Q: The target is a class GN sortase from Pseudoalteromonas.

Target sequence: MGKQRGRYALYGVFALGLLLFTQGGYVQAKAWLAQHLIERAWQQSLIRQGTAVAPWYYADTHVVAKLSVPDLALERYVLAGASGRNLAFGPAHALASSPLGSDGSSVIAAHNDTHFAFLRHVQVGDILVLSLADGRQLSYRIEQKQVVHQEQTAAASAPGLHLVTCYPFNSPASGTDLRLLVSASLISSSSKSTTIA

Starting minibinder: SSELAKKFAKALMAMLKQGMSPEDIAKEMMKMFKEAAKQGLSNKDQMEIYKELKKVLKEYMKEQGGGEDSEEAVEKMTQMLTPAMVMAALD

Predicted starting complex, target first:
């Protein structure tokens, strides 16, 4: 009887462990699939000369740009609209800010523990490259990296590209009042041309 | 939704008519964005809010006779609307 009860407890611990392991695997598979679908949607948008392509049929978003950080050898696909759902899948362009590639103030936001974790390591003078679906490739130089209170909204209103995330990076508390703001100015613009032989 | 956007628009107009400073208006709008973000703000919700807020600012400018000082104050508030929404959404 006691040996049977100990066996049931062991089976319960094993079953819980297996359930938690399979749930973690499922989440990782979904994240990988989402990134693959996002990359595919970006490639399709390039083929269709900038036509918006949703990464899945019910998405209320599309990929508006590829953000590259050459010094860190990384790339991020930027989604249209800084909703909570989009921020789970990647950096997002705030639709109320100026369009990416325009002369105004363009704002991209992301979480500091995933897609914008690299902002901890960028420095003034580093290069950001923004590839647009219309074939333009914009190079920006980081001019300022500052910690601001979330109420200091004017800091992100100047012309240029602004990357914003929560600060500090290792905060045990959620909902901090501080933001890391990386502001960059355009230094060059080029267009990829299709050469017909 | 349009209901949420109208709520934001009414609040902005009330604060403008009270003569609140642009800084104080931005702080109150930030609080409203943060509370709305807890309930989930879709891309559509954000654009509807932005559209209605710009409409209120334009109406307020018209009521003030289009004076340069009041237009400059409204322009500064418009420049703050987008970052406020973004910074609130990161919560």
């Amino acid at each position: 009887m006691g040996k049977q009860r100990g066996r049931y407890a062991l089976y319960g611990v094993f079953a819980l462990g297996l359930l938690l392991f399979t749930q973690g695997g499922y989440v990782q598979a979904k994240a990988w699939l989402a990134q693959h679908l996002i990359e595919r949607a970006w490639q399709q948008s390039l083929i269709r000369q900038g036509t918006a392509v949703a990464p899945w049929y019910y998405a209320d978003t599309h990929v508006v740009a590829k953000l590259s950080v050459p010094d860190l050898a990384l790339e991020r696909y930027v989604l249209a609209g800084a909703s909570g759902r989009n921020l789970a899948f990647g950096p997002a362009h705030a639709l109320a800010s100026s369009p990416l590639g325009s002369d105004g103030s363009s704002v991209i936001a992301a979480h500091n523990d995933t897609h914008f974790a690299f902002l901890r390591h960028v420095q003034v003078g580093d290069i950001l490259v923004l590839s647009l679906a219309d074939g333009r490739q914009l190079s920006y130089r980081i001019e300022q990296k500052q910690v601001v209170h979330q109420e200091q909204t004017a800091a992100a209103s100047a012309p240029g590209l602004h990357l914003v995330t929560c600060y500090p990076f290792n905060s045990p508390a959620s909902g901090t009042d501080l933001r890391l703001l990386v502001s960059a100015s355009l230094i060059s613009s080029s267009s990829k041309s299709t050469t017909i032989a | 939704s349009s209901e949420l956007a109208k709520k934001f628009a009414k609040a902005l107009m009330a604060m403008l008519k009270q003569g609140m400073s642009p800084e104080d208006i931005a702080k109150e709008m930030m609080k409203m964005f943060k509370e709305a973000a807890k309930q989930g703000l879709s891309n559509k919700d954000q654009m509807e809010i932005y559209k209605e807020l710009k409409k209120v600012l334009k109406e307020y400018m018209k009521e003030q006779g289009g004076g340069e000082d009041s237009e400059e104050a409204v322009e500064k508030m418009t420049q703050m609307l987008t970052p406020a929404m973004v910074m609130a959404a990161l919560d």

All structures and outcomes here are predictions, with no binding measurements behind them.

What does the binder change K34->H do?

A: K34, on helix 2, hydrogen-bonds to target Q150. The mutant ranks worse than the starting design. It has no reliable pose, but histidine may be too short to reach Q150.

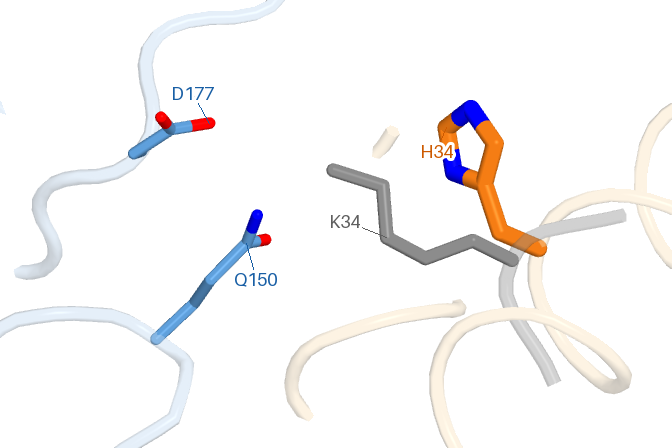
K34->H, with the old side chain gray, the new one orange, and target Q150 and D177 blue. Here and below, any dashes link polar atoms that lie close in one sampled model; the text follows the consensus of the predictions, so the two can differ.

Q: And N43->T, on helix 3?

A: N43 hydrogen-bonds to the backbone of target D60 and A80 and rests against G81 and L95. Computed binding goes down. The mutant's placement is too uncertain to show why.

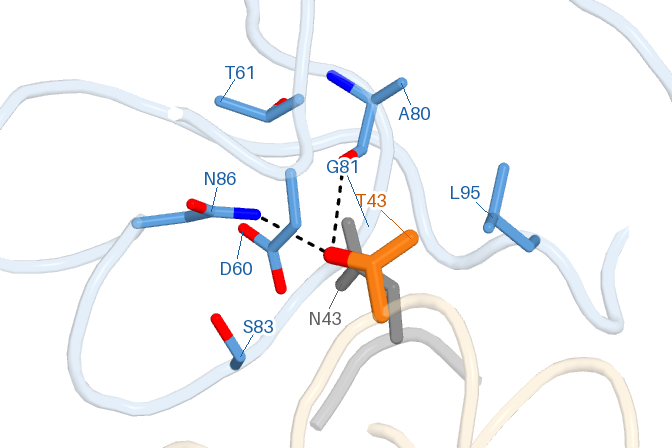
N43->T near target D60, A80, G81 and L95.

Q: How about M30->K/T82->Y/M85->I?

A: M30 touches target Q150. On helix 4, T82 contacts target A96 and S97, hydrogen-bonding to the A96 backbone, while binder M85 grazes that alanine. The predicted effect is negative. With no dependable pose, none of the changes can be singled out.

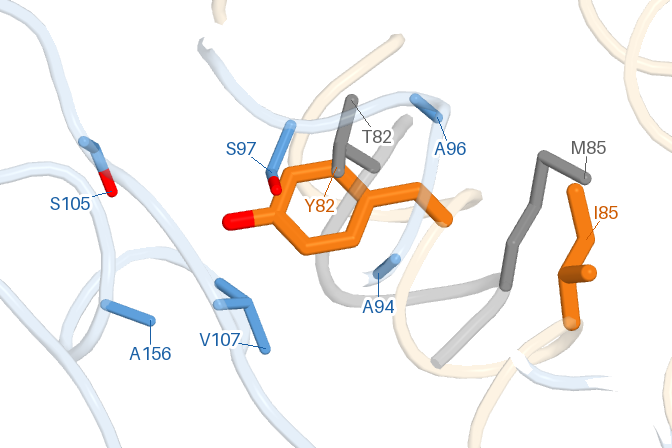
T82->Y and M85->I near target A96, S97 and V107.

Q: What happens with P83->V?

A: P83, within helix 4, lies against target T153 and A156. This mutant ranks far better and becomes the parent for subsequent changes. Valine keeps the T153 contact, and binder Q79 gains hydrogen bonds to target S105 and the A156 backbone. Binder M47 reaches target A96, though binder V86 leaves target A94. Proline cannot donate a helical backbone hydrogen bond, so replacing it probably lets the helix sit better.

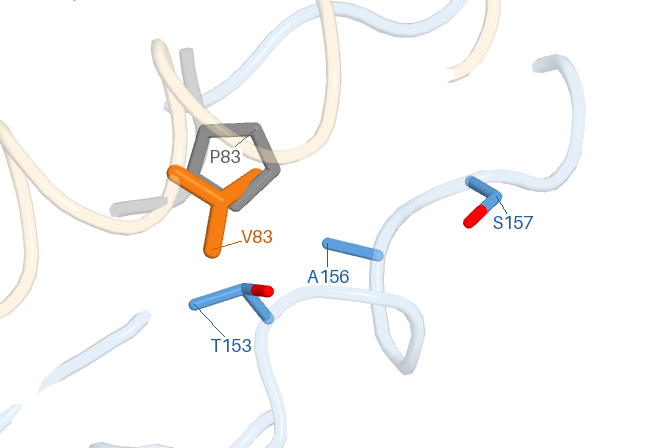
P83->V beside target T153, A156 and S157.

Q: And T82->M on that parent?

A: T82 sits against target A96 and S97. The change is predicted to weaken binding. Methionine keeps both and reaches target V107, but binder M47 loses target A96, so the longer side chain may disturb its surroundings.

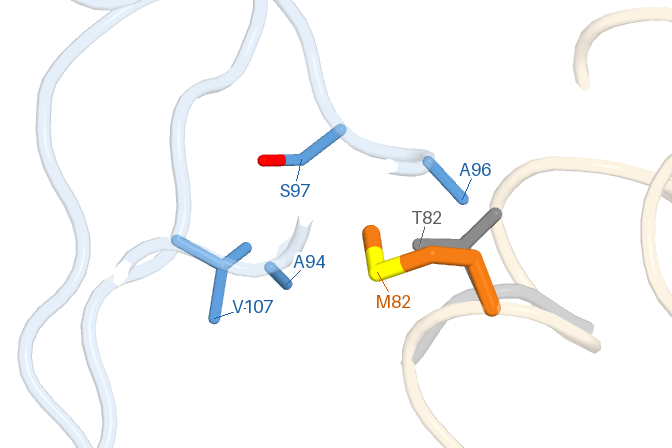
T82->M near target A96, S97 and V107.

Q: What about M87->V?

A: M87, on helix 4, contacts target Q150, V164 and R179, and its backbone hydrogen-bonds to that arginine. The mutant ranks worse. The V164 contact and the hydrogen bond disappear, and binder L90 loses target R179. Valine seems too short for this site.

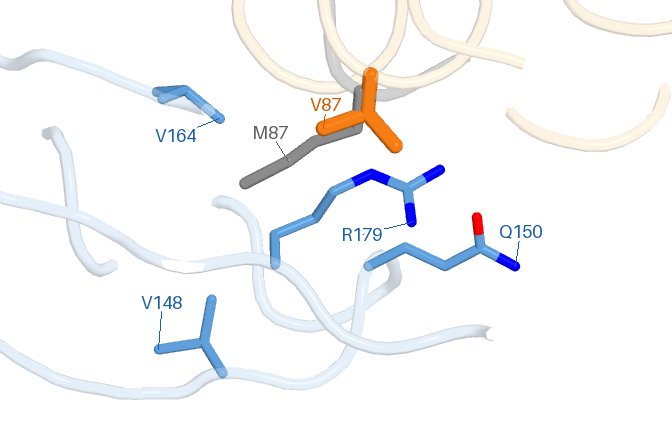
M87->V among target Q150, V164 and R179.

Q: How does A89->E fare?

A: A89, near the end of helix 4, only brushes target A82 and L87. Computed binding goes up, making this the new parent. Glutamate lies against target S83 and hydrogen-bonds to the G84 backbone, while binder N43 gains a hydrogen bond to target S83. A longer, polar side chain plausibly engages a loop that alanine hardly reaches.

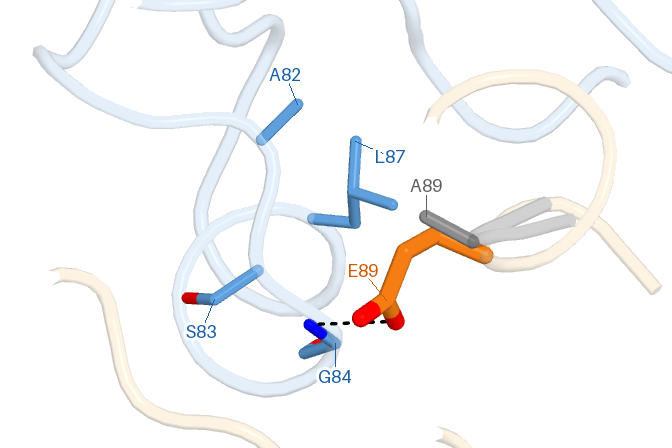
A89->E beside target A82, S83, G84 and L87.

Q: What does K27->H/M47->F/L90->Y do?

A: K27 touches target E151, and M47 touches target L95. Binder L90 nestles among target A109, A110, V164, T165 and R179. The mutant is expected to be a far weaker binder. No trustworthy pose emerges. Tyrosine may be too bulky for the leucine's site, but the other changes could contribute.

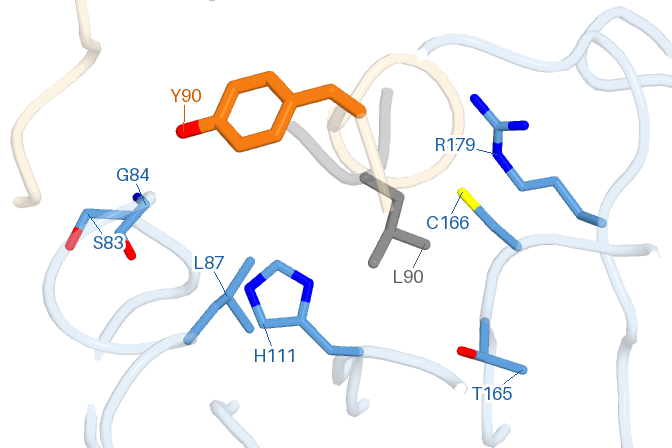
L90->Y near target H111, T165, C166 and R179.

Q: And Q46->T?

A: Q46, on helix 3, hydrogen-bonds to the backbone of target A82. The predicted effect is negative. Threonine merely skims target S83, and binder N43 loses its packing with target G81 and a hydrogen bond to S83. Glutamine's length is probably needed to reach this loop.

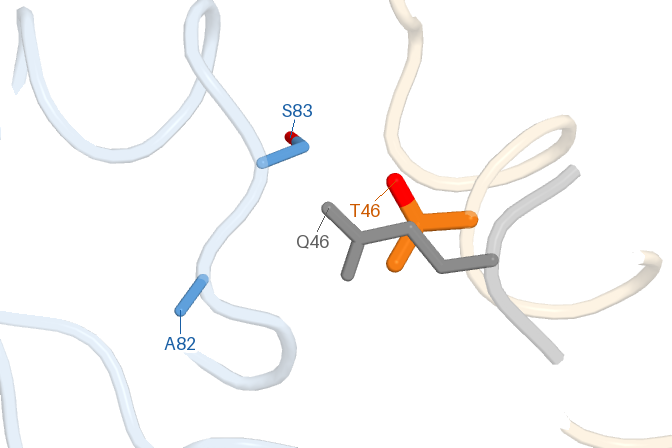
Q46->T beside target A82 and S83.

Q: What about M30->L/M47->V/Y50->I?

A: These residues contact target Q150, L95 and A96, respectively. The mutant ranks better and becomes the parent. Those contacts persist, and L30 adds target E151. Binder V83 gains target A156, while binder N43 trades a hydrogen bond to target N86 for one to the S83 backbone. Compact aliphatic side chains may fit better, but the credit belongs to the set.

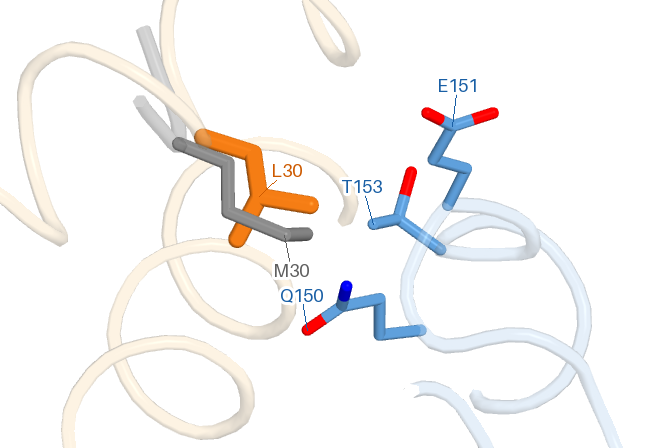
M30->L near target Q150, E151 and T153.

Q: How does L41->Y/I50->Q/D91->E compare?

A: L41, in a binder loop, grazes target S83. Binder I50 rests on target A96, and the terminal D91 lightly touches target G175, T176 and R179. Computed binding goes down. The replacements make broadly similar contacts, but binder Q46 loses its hydrogen bond to target A82. That loss may matter, though which change causes it is unclear.

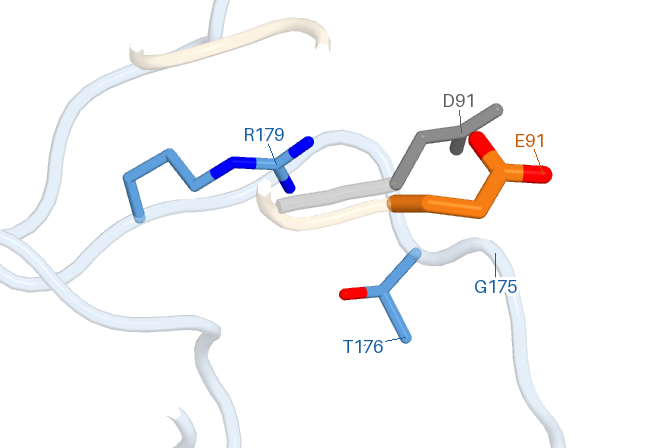
D91->E near target G175, T176 and R179.

Q: And L90->D?

A: L90 occupies the site lined by target A109, A110, V164, T165 and R179. The change is predicted to weaken binding greatly. Aspartate makes only glancing contact with target H111, C166 and R179. A short, charged side chain likely cannot replace leucine's nonpolar packing, even with an arginine nearby.

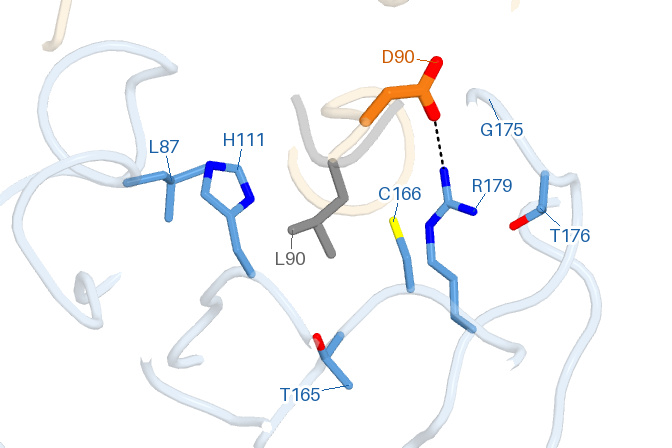
L90->D near target H111, C166 and R179.

Q: What does N43->A do?

A: In this parent, N43 hydrogen-bonds to the backbone of target D60, A80 and S83 and to the S83 side chain, and touches G81. The mutant ranks about the same, and the parent stays. Alanine keeps only the G81 contact, so those bonds appear to add little net benefit. Threonine's earlier setback may therefore reflect its branched shape.

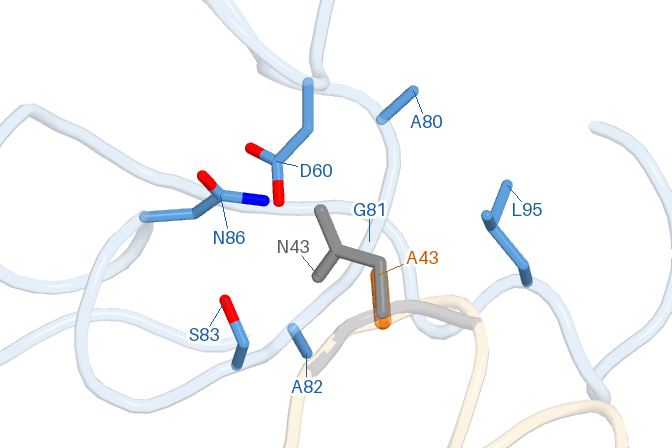
N43->A near target D60, A80, G81 and S83.

Q: How about L41->V/I50->L/L90->A?

A: L41 brushes target S83, I50 meets target A96, and L90 fills the site around target A109 and V164. The predicted effect is strongly negative. V41 and L50 keep similar contacts, whereas A90 scarcely reaches target C166 and R179. The emptied site is the likeliest cause, although this mutant does not isolate it.

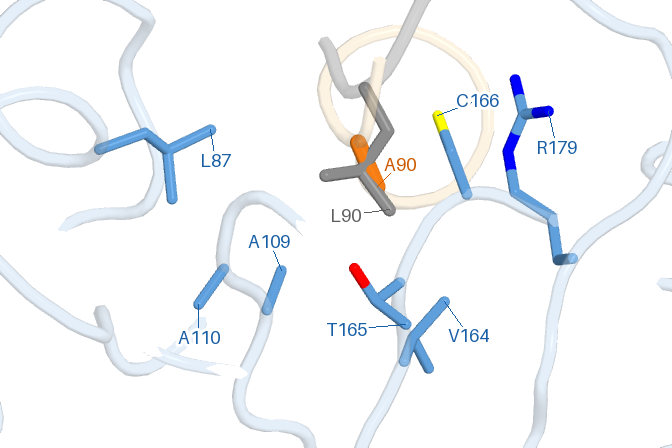
L90->A among target A109, A110, V164, C166 and R179.

Q: And L41->M?

A: L41 has just that marginal contact with target S83. Computed binding is essentially unchanged, so the parent is kept. Methionine is equally peripheral, which probably explains the tolerance.

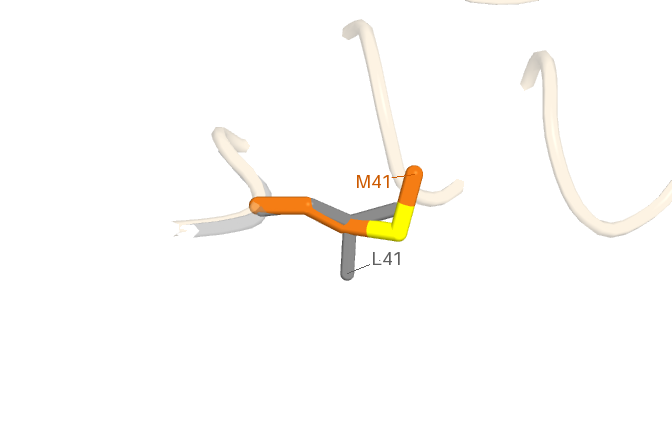
L41->M, with no target residue close enough to be drawn.

Q: What happens with K27->I?

A: K27, on helix 2, lies against target E151. The mutant ranks about level with the parent and is not carried forward. Isoleucine keeps the contact, suggesting that lysine's charge matters little here.

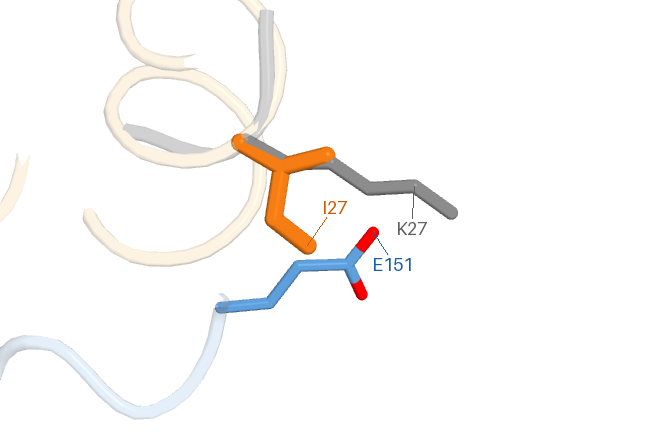
K27->I beside target E151.

Q: What about E89->F?

A: E89 touches target S83 and hydrogen-bonds to the G84 backbone. This mutant is expected to be a weaker binder. Phenylalanine rests against both residues but cannot form that bond, so polar contact seems to count for more than bulk.

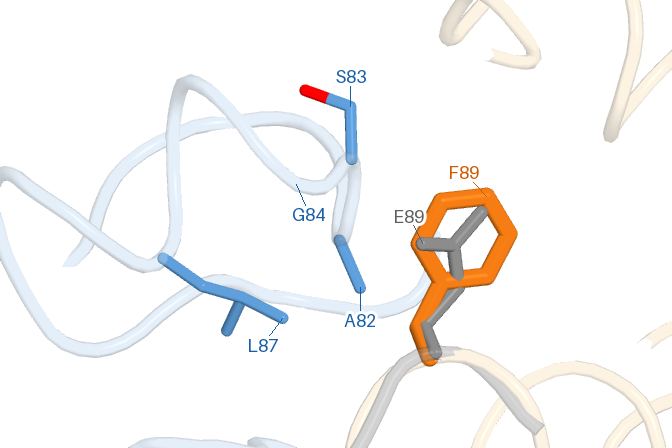
E89->F near target S83, G84 and L87.

Q: Which design ranks best overall?

A: The one carrying M30->L/M47->V/Y50->I/P83->V/A89->E. It ranks far better than the start, and its interface is predicted with confidence.

Its sequence: SSELAKKFAKALMAMLKQGMSPEDIAKEMLKMFKEAAKQGLSNKDQVEIIKELKKVLKEYMKEQGGGEDSEEAVEKMTQMLTVAMVMAELD

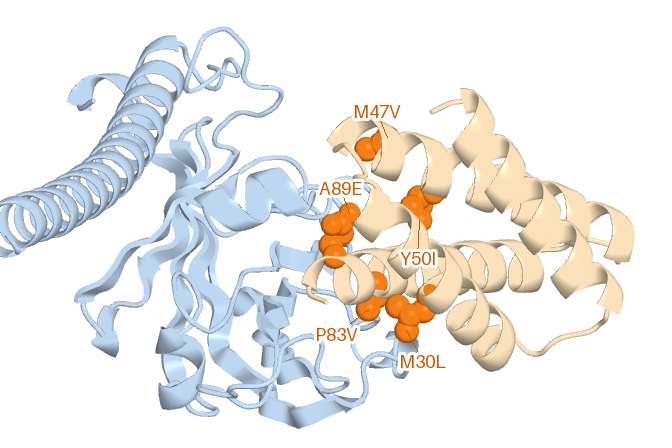
The whole final complex, with the target pale blue, the binder pale orange and side chains that differ from the start as orange spheres.

Q: What does this target want from a binder?

A: The predictions favor an interface built around binder helix 4. They prefer leucine at 90 against target A109, A110 and V164, a long methionine at 87 beside target V164 and R179, and valine over proline at 83. Binder position 82 does best with a small threonine, and 89 with a glutamate that accepts a hydrogen bond from the target G84 backbone.

On binder helices 2 and 3, they favor long polar side chains at K34 and Q46, reaching target Q150 and A82, and the aliphatic set L30, V47 and I50. Binder positions 27 and 41 tolerate isoleucine and methionine, respectively, and 43 accepts alanine but fares worse with threonine.

They argue against shortening binder residues 46 or 87, adding bulk at 82, or putting phenylalanine at 89. Above all, they disfavor giving up L90, since every mutant that replaces it, alone or in combination, ranks far worse.